Side-chain changes in an antibody Fv directed at a Methanobrevibacter phage-related protein

The target was a phage-related protein from Methanobrevibacter, or possibly one domain of it: MSNNYLPKKLEIKYSHQIDGTKSIKLLNGTLLVNNPNPELIDINQIDEEKWIEFWDAVEKIGLWDLEEVYESCTLDGGFTWKIEIEYGNREINSYGANMEPKIIMGDKVYSVLEELYKSIEELISLD

The starting binder was an antibody Fv: VH: QVQLVQSGAEVKKPGSSVKVSCKASGGSLSAYVVNWVRQAPGQGLEWMGGIVLIFDLINYAQKFQGRVTITADKSTSTAYMELSSLRSEDTAVYYCARRSIIVSGVHPRKEVWGQGTTVTVSS VL: QSVLTQPPSASGTPGQRVTISCSGSSSIMDSSDINWYQQLPGTAPKLLIYDNNKRASGVPDRFSGSKSGTSASLAISGLQSEDEADYYCAATNGNTLKEVFGGGIKLTVL

The predicted pose of the binder on its target:
Amino acid sequence: MSNNYLPKKLEIKYSHQIDGTKSIKLLNGTLLVNNPNPELIDINQIDEEKWIEFWDAVEKIGLWDLEEVYESCTLDGGFTWKIEIEYGNREINSYGANMEPKIIMGDKVYSVLEELYKSIEELISLD
Amino acid sequence: QVQLVQSGAEVKKPGSSVKVSCKASGGSLSAYVVNWVRQAPGQGLEWMGGIVLIFDLINYAQKFQGRVTITADKSTSTAYMELSSLRSEDTAVYYCARRSIIVSGVHPRKEVWGQGTTVTVSS
Amino acid sequence: QSVLTQPPSASGTPGQRVTISCSGSSSIMDSSDINWYQQLPGTAPKLLIYDNNKRASGVPDRFSGSKSGTSASLAISGLQSEDEADYYCAATNGNTLKEVFGGGIKLTVL
Repeated sequence: MSNNYLPKKLEIKYSHQIDGTKSIKLLNGTLLVNNPNPELIDINQIDEEKWIEFWDAVEKIGLWDLEEVYESCTLDGGFTWKIEIEYGNREINSYGANMEPKIIMGDKVYSVLEELYKSIEELISLD
Repeated sequence: QVQLVQSGAEVKKPGSSVKVSCKASGGSLSAYVVNWVRQAPGQGLEWMGGIVLIFDLINYAQKFQGRVTITADKSTSTAYMELSSLRSEDTAVYYCARRSIIVSGVHPRKEVWGQGTTVTVSS
Repeated sequence: QSVLTQPPSASGTPGQRVTISCSGSSSIMDSSDINWYQQLPGTAPKLLIYDNNKRASGVPDRFSGSKSGTSASLAISGLQSEDEADYYCAATNGNTLKEVFGGGIKLTVL
């Protein structure tokens, strides 16, 4: 029986000119994590409940509805990012440079990328 | 492209209630404002209320406070508007609209409207 | 009894620039951003302008919006026959979701 809660593809990368790179990539059943220390995590060590919580968070922040490209013309350093995920019937390929999607309602402002990385930290926390 | 598909036309008696559904085809409701707007025959647009699921925020126009209830079901991507104690003045086309709250400086805001649901209140 | 006031009609000829106005009390206008909607006969409204002056997706740049004091304006340059429609301003409070529409204005293209 297949594990429907597991992704077929998962690659998320954030690179800041000064702060360095954070990443997570699924390769052959292993999550290659750099956040900020490199780790290798067997995908099956993350229990089903943590995966389901991750996918619920991804849905809540509107990740599946992002545009393909977020680029700004900039004069100074900055950051780049990409998100490539295939999960069930859902797929997203989104990347950006010096621009990021935000959830804004009046005075409430949330970074989609920050919320995504919080969810990744919860997903890979094996303790 | 996401479509909002609303439930079909209804004929109601005064004093009864109506519940109109609005399903987001191929999309989600979580990071969106869903507004309900009505238009009586030959009249202008009238905001009834709105909901944002990610913030658990619901608000209604004062005129409809106490008669209108707006809800949503995340699992089916469907929003609902229920209007009670119907009067002949409630005869109108009822629209739902969905507006993204995900913004950036490079992508214009998108807003999608349903096709409208005609509600007729007659004796 | 709209709390936002729009003239009932306006007209223009193809190629002209037309300005459509919307006004309200200072309490509403100071606490709200103004959106503009186009409604063709028998159809749902379509968002043209949001947050006072930003064009919605797919809206040509001959449509522009502005807000000053207690008044907001929608300008349509290079008027075309398909611009004949009803136009509504709406005042939206981003923190509360509350929204109010103007009474609407019928634009006729002669």

The modelled site comprised target strand residues Lys102 to Met105 and Tyr110, a helical edge at Lys60, acidic loop residues Asp65 and Glu67, and a patch formed by Tyr70 and Met99. Binder residues are marked HC (heavy chain) or LC (light chain), and numbering is sequential along each chain. All structures and binding effects came from computation rather than measurement. Each step was compared with the incumbent, the best design up to that point.

The first step put leucine in place of HC Phe55, a CDR-H2 residue that lay against target Ile103, Met105, Lys108 and Tyr110. For this variant, predicted binding deteriorated, and the starting design remained the incumbent. No reliable pose emerged, but leucine may have been too small to span the surface covered by the ring.

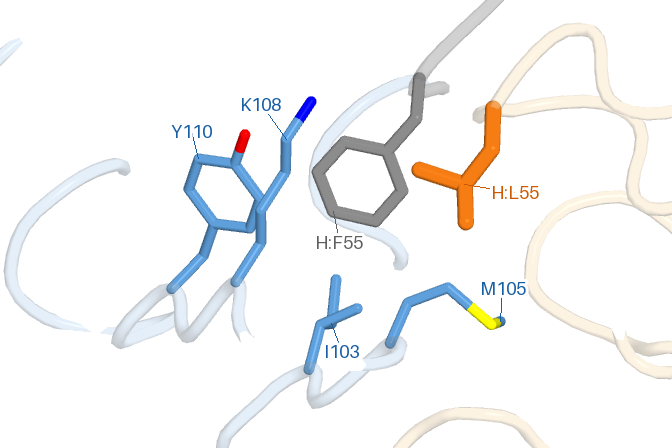
Leucine (orange) in place of HC Phe55 (gray), with target Ile103, Met105, Lys108 and Tyr110 (blue). Dashes in these pictures mark polar contacts in a single prediction; the description keeps to bonds found in a majority of the models.

Next came isoleucine in place of HC Val103, in CDR-H3, which shared a backbone hydrogen bond with target Lys102 and touched target Ile104. The change appeared to leave computed affinity lower, so valine stayed. The variant could not be placed with confidence; possibly the extra carbon crowded the closely paired backbones.

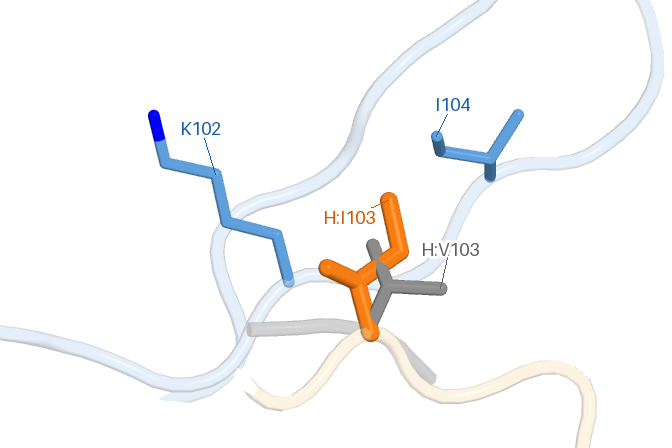
Isoleucine in place of HC Val103, with target Lys102 and Ile104.

Alanine was then tried in place of HC Ile102, which rested on target Gly62. This change within CDR-H3 disfavored predicted binding and was dropped. The resulting pose was uncertain, although a methyl group would plausibly leave empty the space that isoleucine had filled over the glycine.

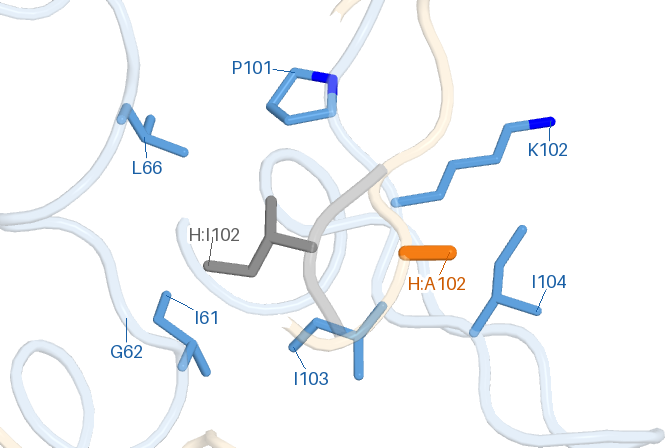
Alanine in place of HC Ile102, overlaid on the earlier design's pose, with target residues including Gly62, Leu66, Pro101 and Ile103.

The fourth step put aspartate in place of LC Leu97, a CDR-L3 residue in contact with target Met105. The variant was expected to bind more weakly than the incumbent and was set aside. No dependable structure was obtained, but a carboxylate is costly to strip of water and would likely make a poor partner for methionine.

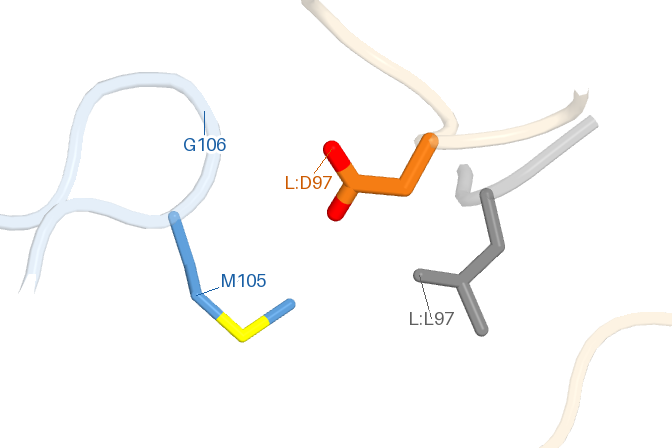
Aspartate in place of LC Leu97, with target Met105 and Gly106.

Aspartate was also tried in place of HC Ser104, in CDR-H3, which touched target Tyr70 and Met99. For this variant, predicted binding persisted about unchanged, and serine was retained. Aspartate met the same partners, while HC Val106 lost target Tyr70 and LC Asn95 lost target Gly106. The position may have been exposed enough to keep a charge hydrated.

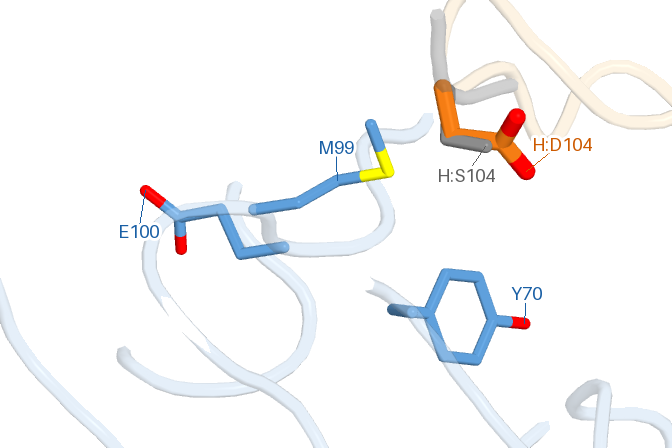
Aspartate in place of HC Ser104, with target Tyr70, Met99 and Glu100.

The sixth step put leucine in place of HC Ile101, in CDR-H3, which lay against target Ile103 and shared a backbone hydrogen bond with target Ile104. This seemed to leave computed affinity higher, and the variant became the incumbent. Leucine still touched target Ile103, though without the hydrogen bond. HC Ile102 now reached target Leu66, and LC Asn95 lost its contacts with target Gly106 and Asp107. Moving the side-chain branch may have let the loop settle better, but the contacts alone did not explain the gain.

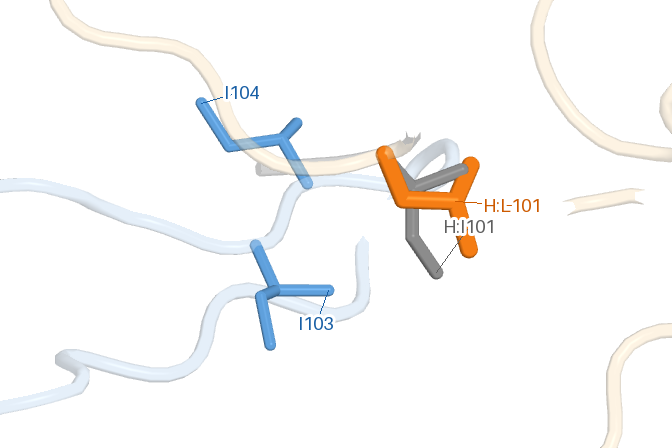
Leucine in place of HC Ile101, with target Ile103 and Ile104.

Phenylalanine was then put in place of HC Ile54, which by now touched target Lys60 and Ile103. This change within CDR-H2 strongly favored predicted binding and was carried forward. The ring kept both partners and added target Ile61 and Tyr110, while HC Ile102 gained target Pro101. The larger nonpolar surface probably filled space between the target's helix and strands.

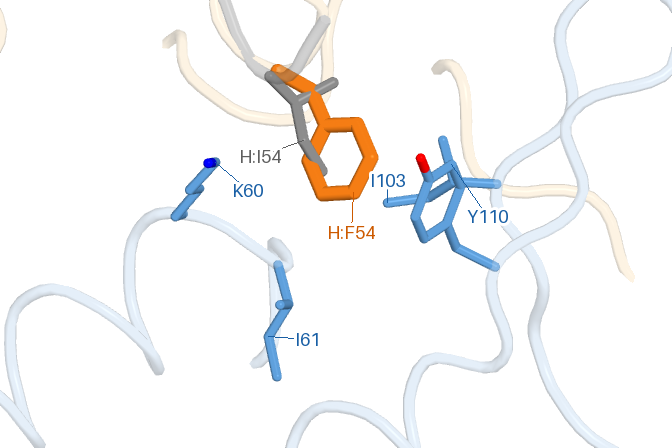
Phenylalanine in place of HC Ile54, with target Lys60, Ile61, Ile103 and Tyr110.

The eighth step put glycine in place of HC Ser30, a CDR-H1 residue resting on target Lys60. The variant was expected to bind on par with the incumbent and was not adopted. Glycine only grazed target Glu59 and Lys60. The backbones of HC Gly27, Ser28 and Ala31 gained hydrogen bonds to target Arg90, Asp65 and Lys60, respectively, while HC Leu101 lost target Ile103. Gains and losses may have cancelled.

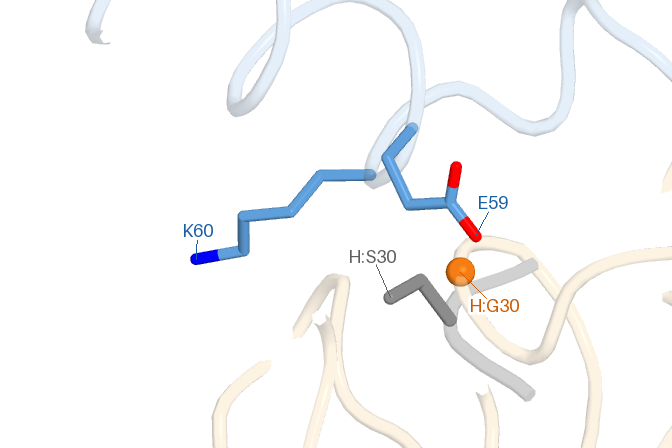
Glycine in place of HC Ser30, with target Glu59 and Lys60.

Leucine was next tried in place of HC His107, in CDR-H3, which lay against target Glu67 and Tyr70 and hydrogen-bonded to the backbone of target Val69. For this variant, predicted binding deteriorated sharply, and histidine stayed. Leucine preserved the packing but could not supply the hydrogen bond, the likeliest cause of the decline. Nearby, HC Val106 lost target Tyr70 and HC Ser104 gained target Met99.

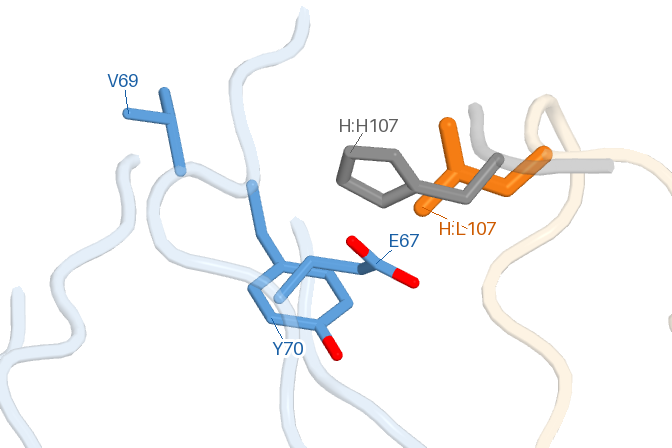
Leucine in place of HC His107, with target Glu67, Val69 and Tyr70.

The tenth step put asparagine in place of HC Phe54, whose ring touched target Lys60, Ile61, Ile103 and Tyr110. The change appeared to leave computed affinity far lower and was discarded. Asparagine retained only target Lys60. Elsewhere, HC Phe55 lost target Lys108, HC Leu57 lost target Met105, and HC Ser30 shifted from target Lys60 to Glu59. A small polar amide presumably could not cover this largely nonpolar surface.

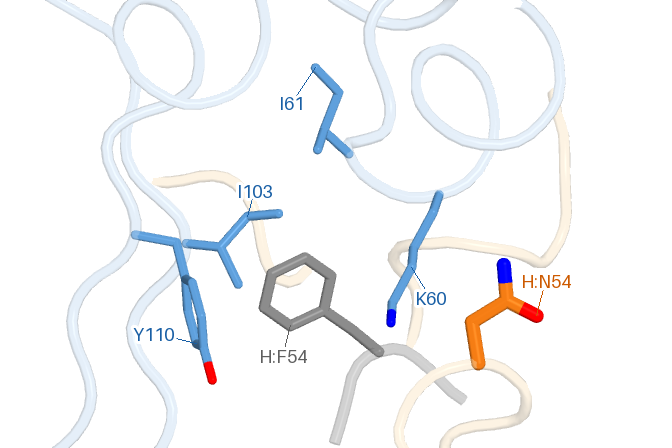
Asparagine in place of HC Phe54, with target Lys60, Ile61, Ile103 and Tyr110.

Histidine was then tried in place of HC Phe54, amid the same target residues. This change within CDR-H2 disfavored predicted binding, though less severely than asparagine, and phenylalanine remained. Histidine touched target Lys60 and Ile103 and hydrogen-bonded to that lysine's backbone, but missed target Ile61 and Tyr110. The new bond apparently did not compensate for a smaller, more polar ring.

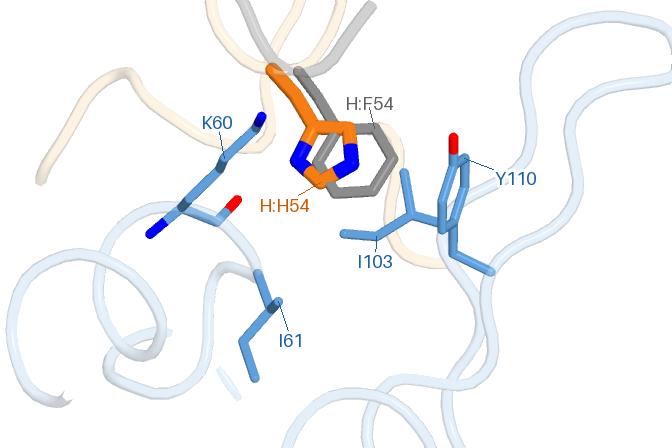
Histidine in place of HC Phe54, with target Lys60, Ile61, Ile103 and Tyr110.

The twelfth step put arginine in place of HC Val106, a CDR-H3 residue lying on target Tyr70 and Met99. The variant was expected to bind far more weakly than the incumbent, so valine was kept. Arginine touched only target Met99. Because the tyrosine contact had also vanished in the fifth step at no evident cost, arginine's bulk and charge were probably the greater problem.

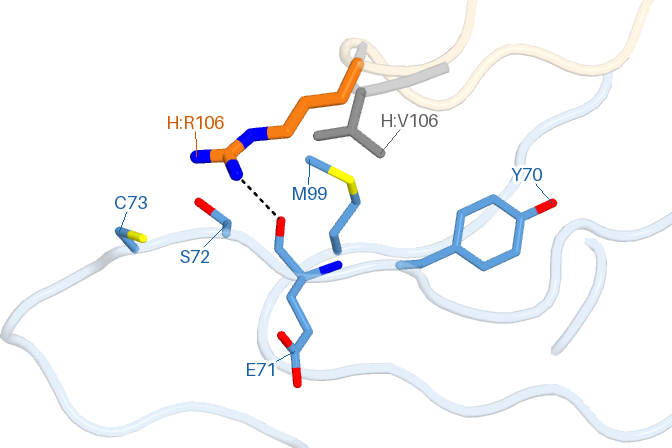
Arginine in place of HC Val106, with target Tyr70, Glu71, Ser72, Cys73 and Met99.

Tyrosine was next put in place of LC Leu97, the CDR-L3 partner of target Met105. For this variant, predicted binding improved, and it became the incumbent. Tyrosine kept the methionine contact and added a hydrogen bond to the backbone of target Ile104, although HC Phe55 lost target Lys108 and HC Leu57 lost target Met105. Unlike aspartate, it offered nonpolar surface together with a far-reaching polar group, which likely accounted for the benefit.

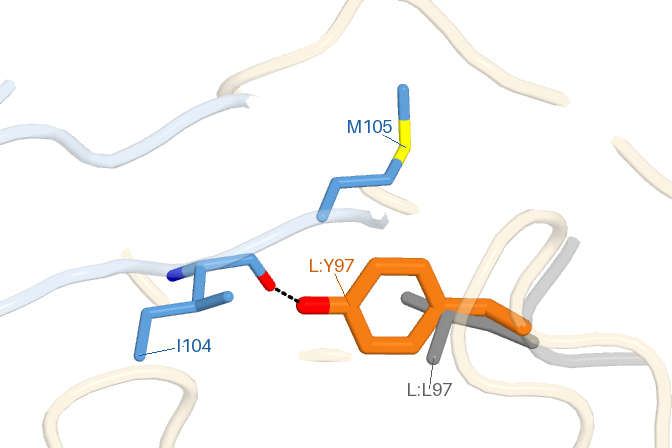
Tyrosine in place of LC Leu97, with target Ile104 and Met105.

The fourteenth step put tyrosine in place of HC Phe55, in CDR-H2, which then touched target Ile103, Met105 and Tyr110. This seemed to leave computed affinity lower, and the incumbent stood. The new ring kept target Met105 and Tyr110 but lost target Ile103, perhaps because it shifted to accommodate the hydroxyl.

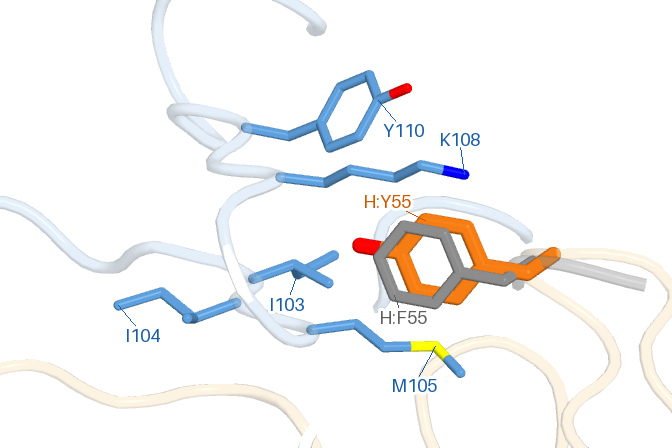
Tyrosine in place of HC Phe55, with target Ile103, Ile104, Met105, Lys108 and Tyr110.

The best design overall carried HC Phe54, HC Leu101 and LC Tyr97. Its interface was modelled with confidence, and it was predicted to bind far better than the start. Its sequence was: VH: QVQLVQSGAEVKKPGSSVKVSCKASGGSLSAYVVNWVRQAPGQGLEWMGGIVLFFDLINYAQKFQGRVTITADKSTSTAYMELSSLRSEDTAVYYCARRSLIVSGVHPRKEVWGQGTTVTVSS VL: QSVLTQPPSASGTPGQRVTISCSGSSSIMDSSDINWYQQLPGTAPKLLIYDNNKRASGVPDRFSGSKSGTSASLAISGLQSEDEADYYCAATNGNTYKEVFGGGIKLTVL

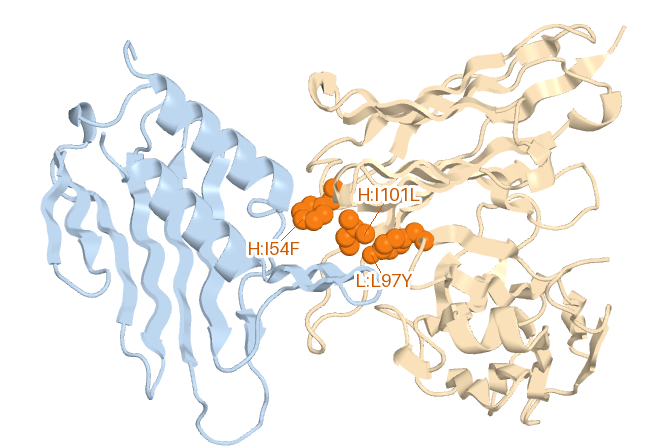
The whole final complex, with the target pale blue, the binder pale orange and side chains differing from the start shown as orange spheres.

Taken together, the predictions favored nonpolar coverage of target Ile61, Ile103, Met105 and Tyr110, best supplied by phenylalanine at both HC 54 and HC 55. In CDR-H3 they favored closely fitted aliphatic side chains: leucine at HC 101, isoleucine at HC 102, and valine at HC 103 and HC 106. Polar rings were preferred where they added a hydrogen bond to the target backbone without giving up their own packing, as with HC His107 and LC Tyr97. HC 30 and HC 104 tolerated the changes tried. The hydrogen bond from HC Tyr32 to target Asp65 and the salt bridge from HC Lys110 to target Glu67 persisted, but their importance went untested. The predictions argued against smaller or more polar residues at HC 54 and HC 55, trimming HC 102, enlarging HC 103, a purely nonpolar side chain at HC 107, and charges such as arginine at HC 106 or aspartate at LC 97.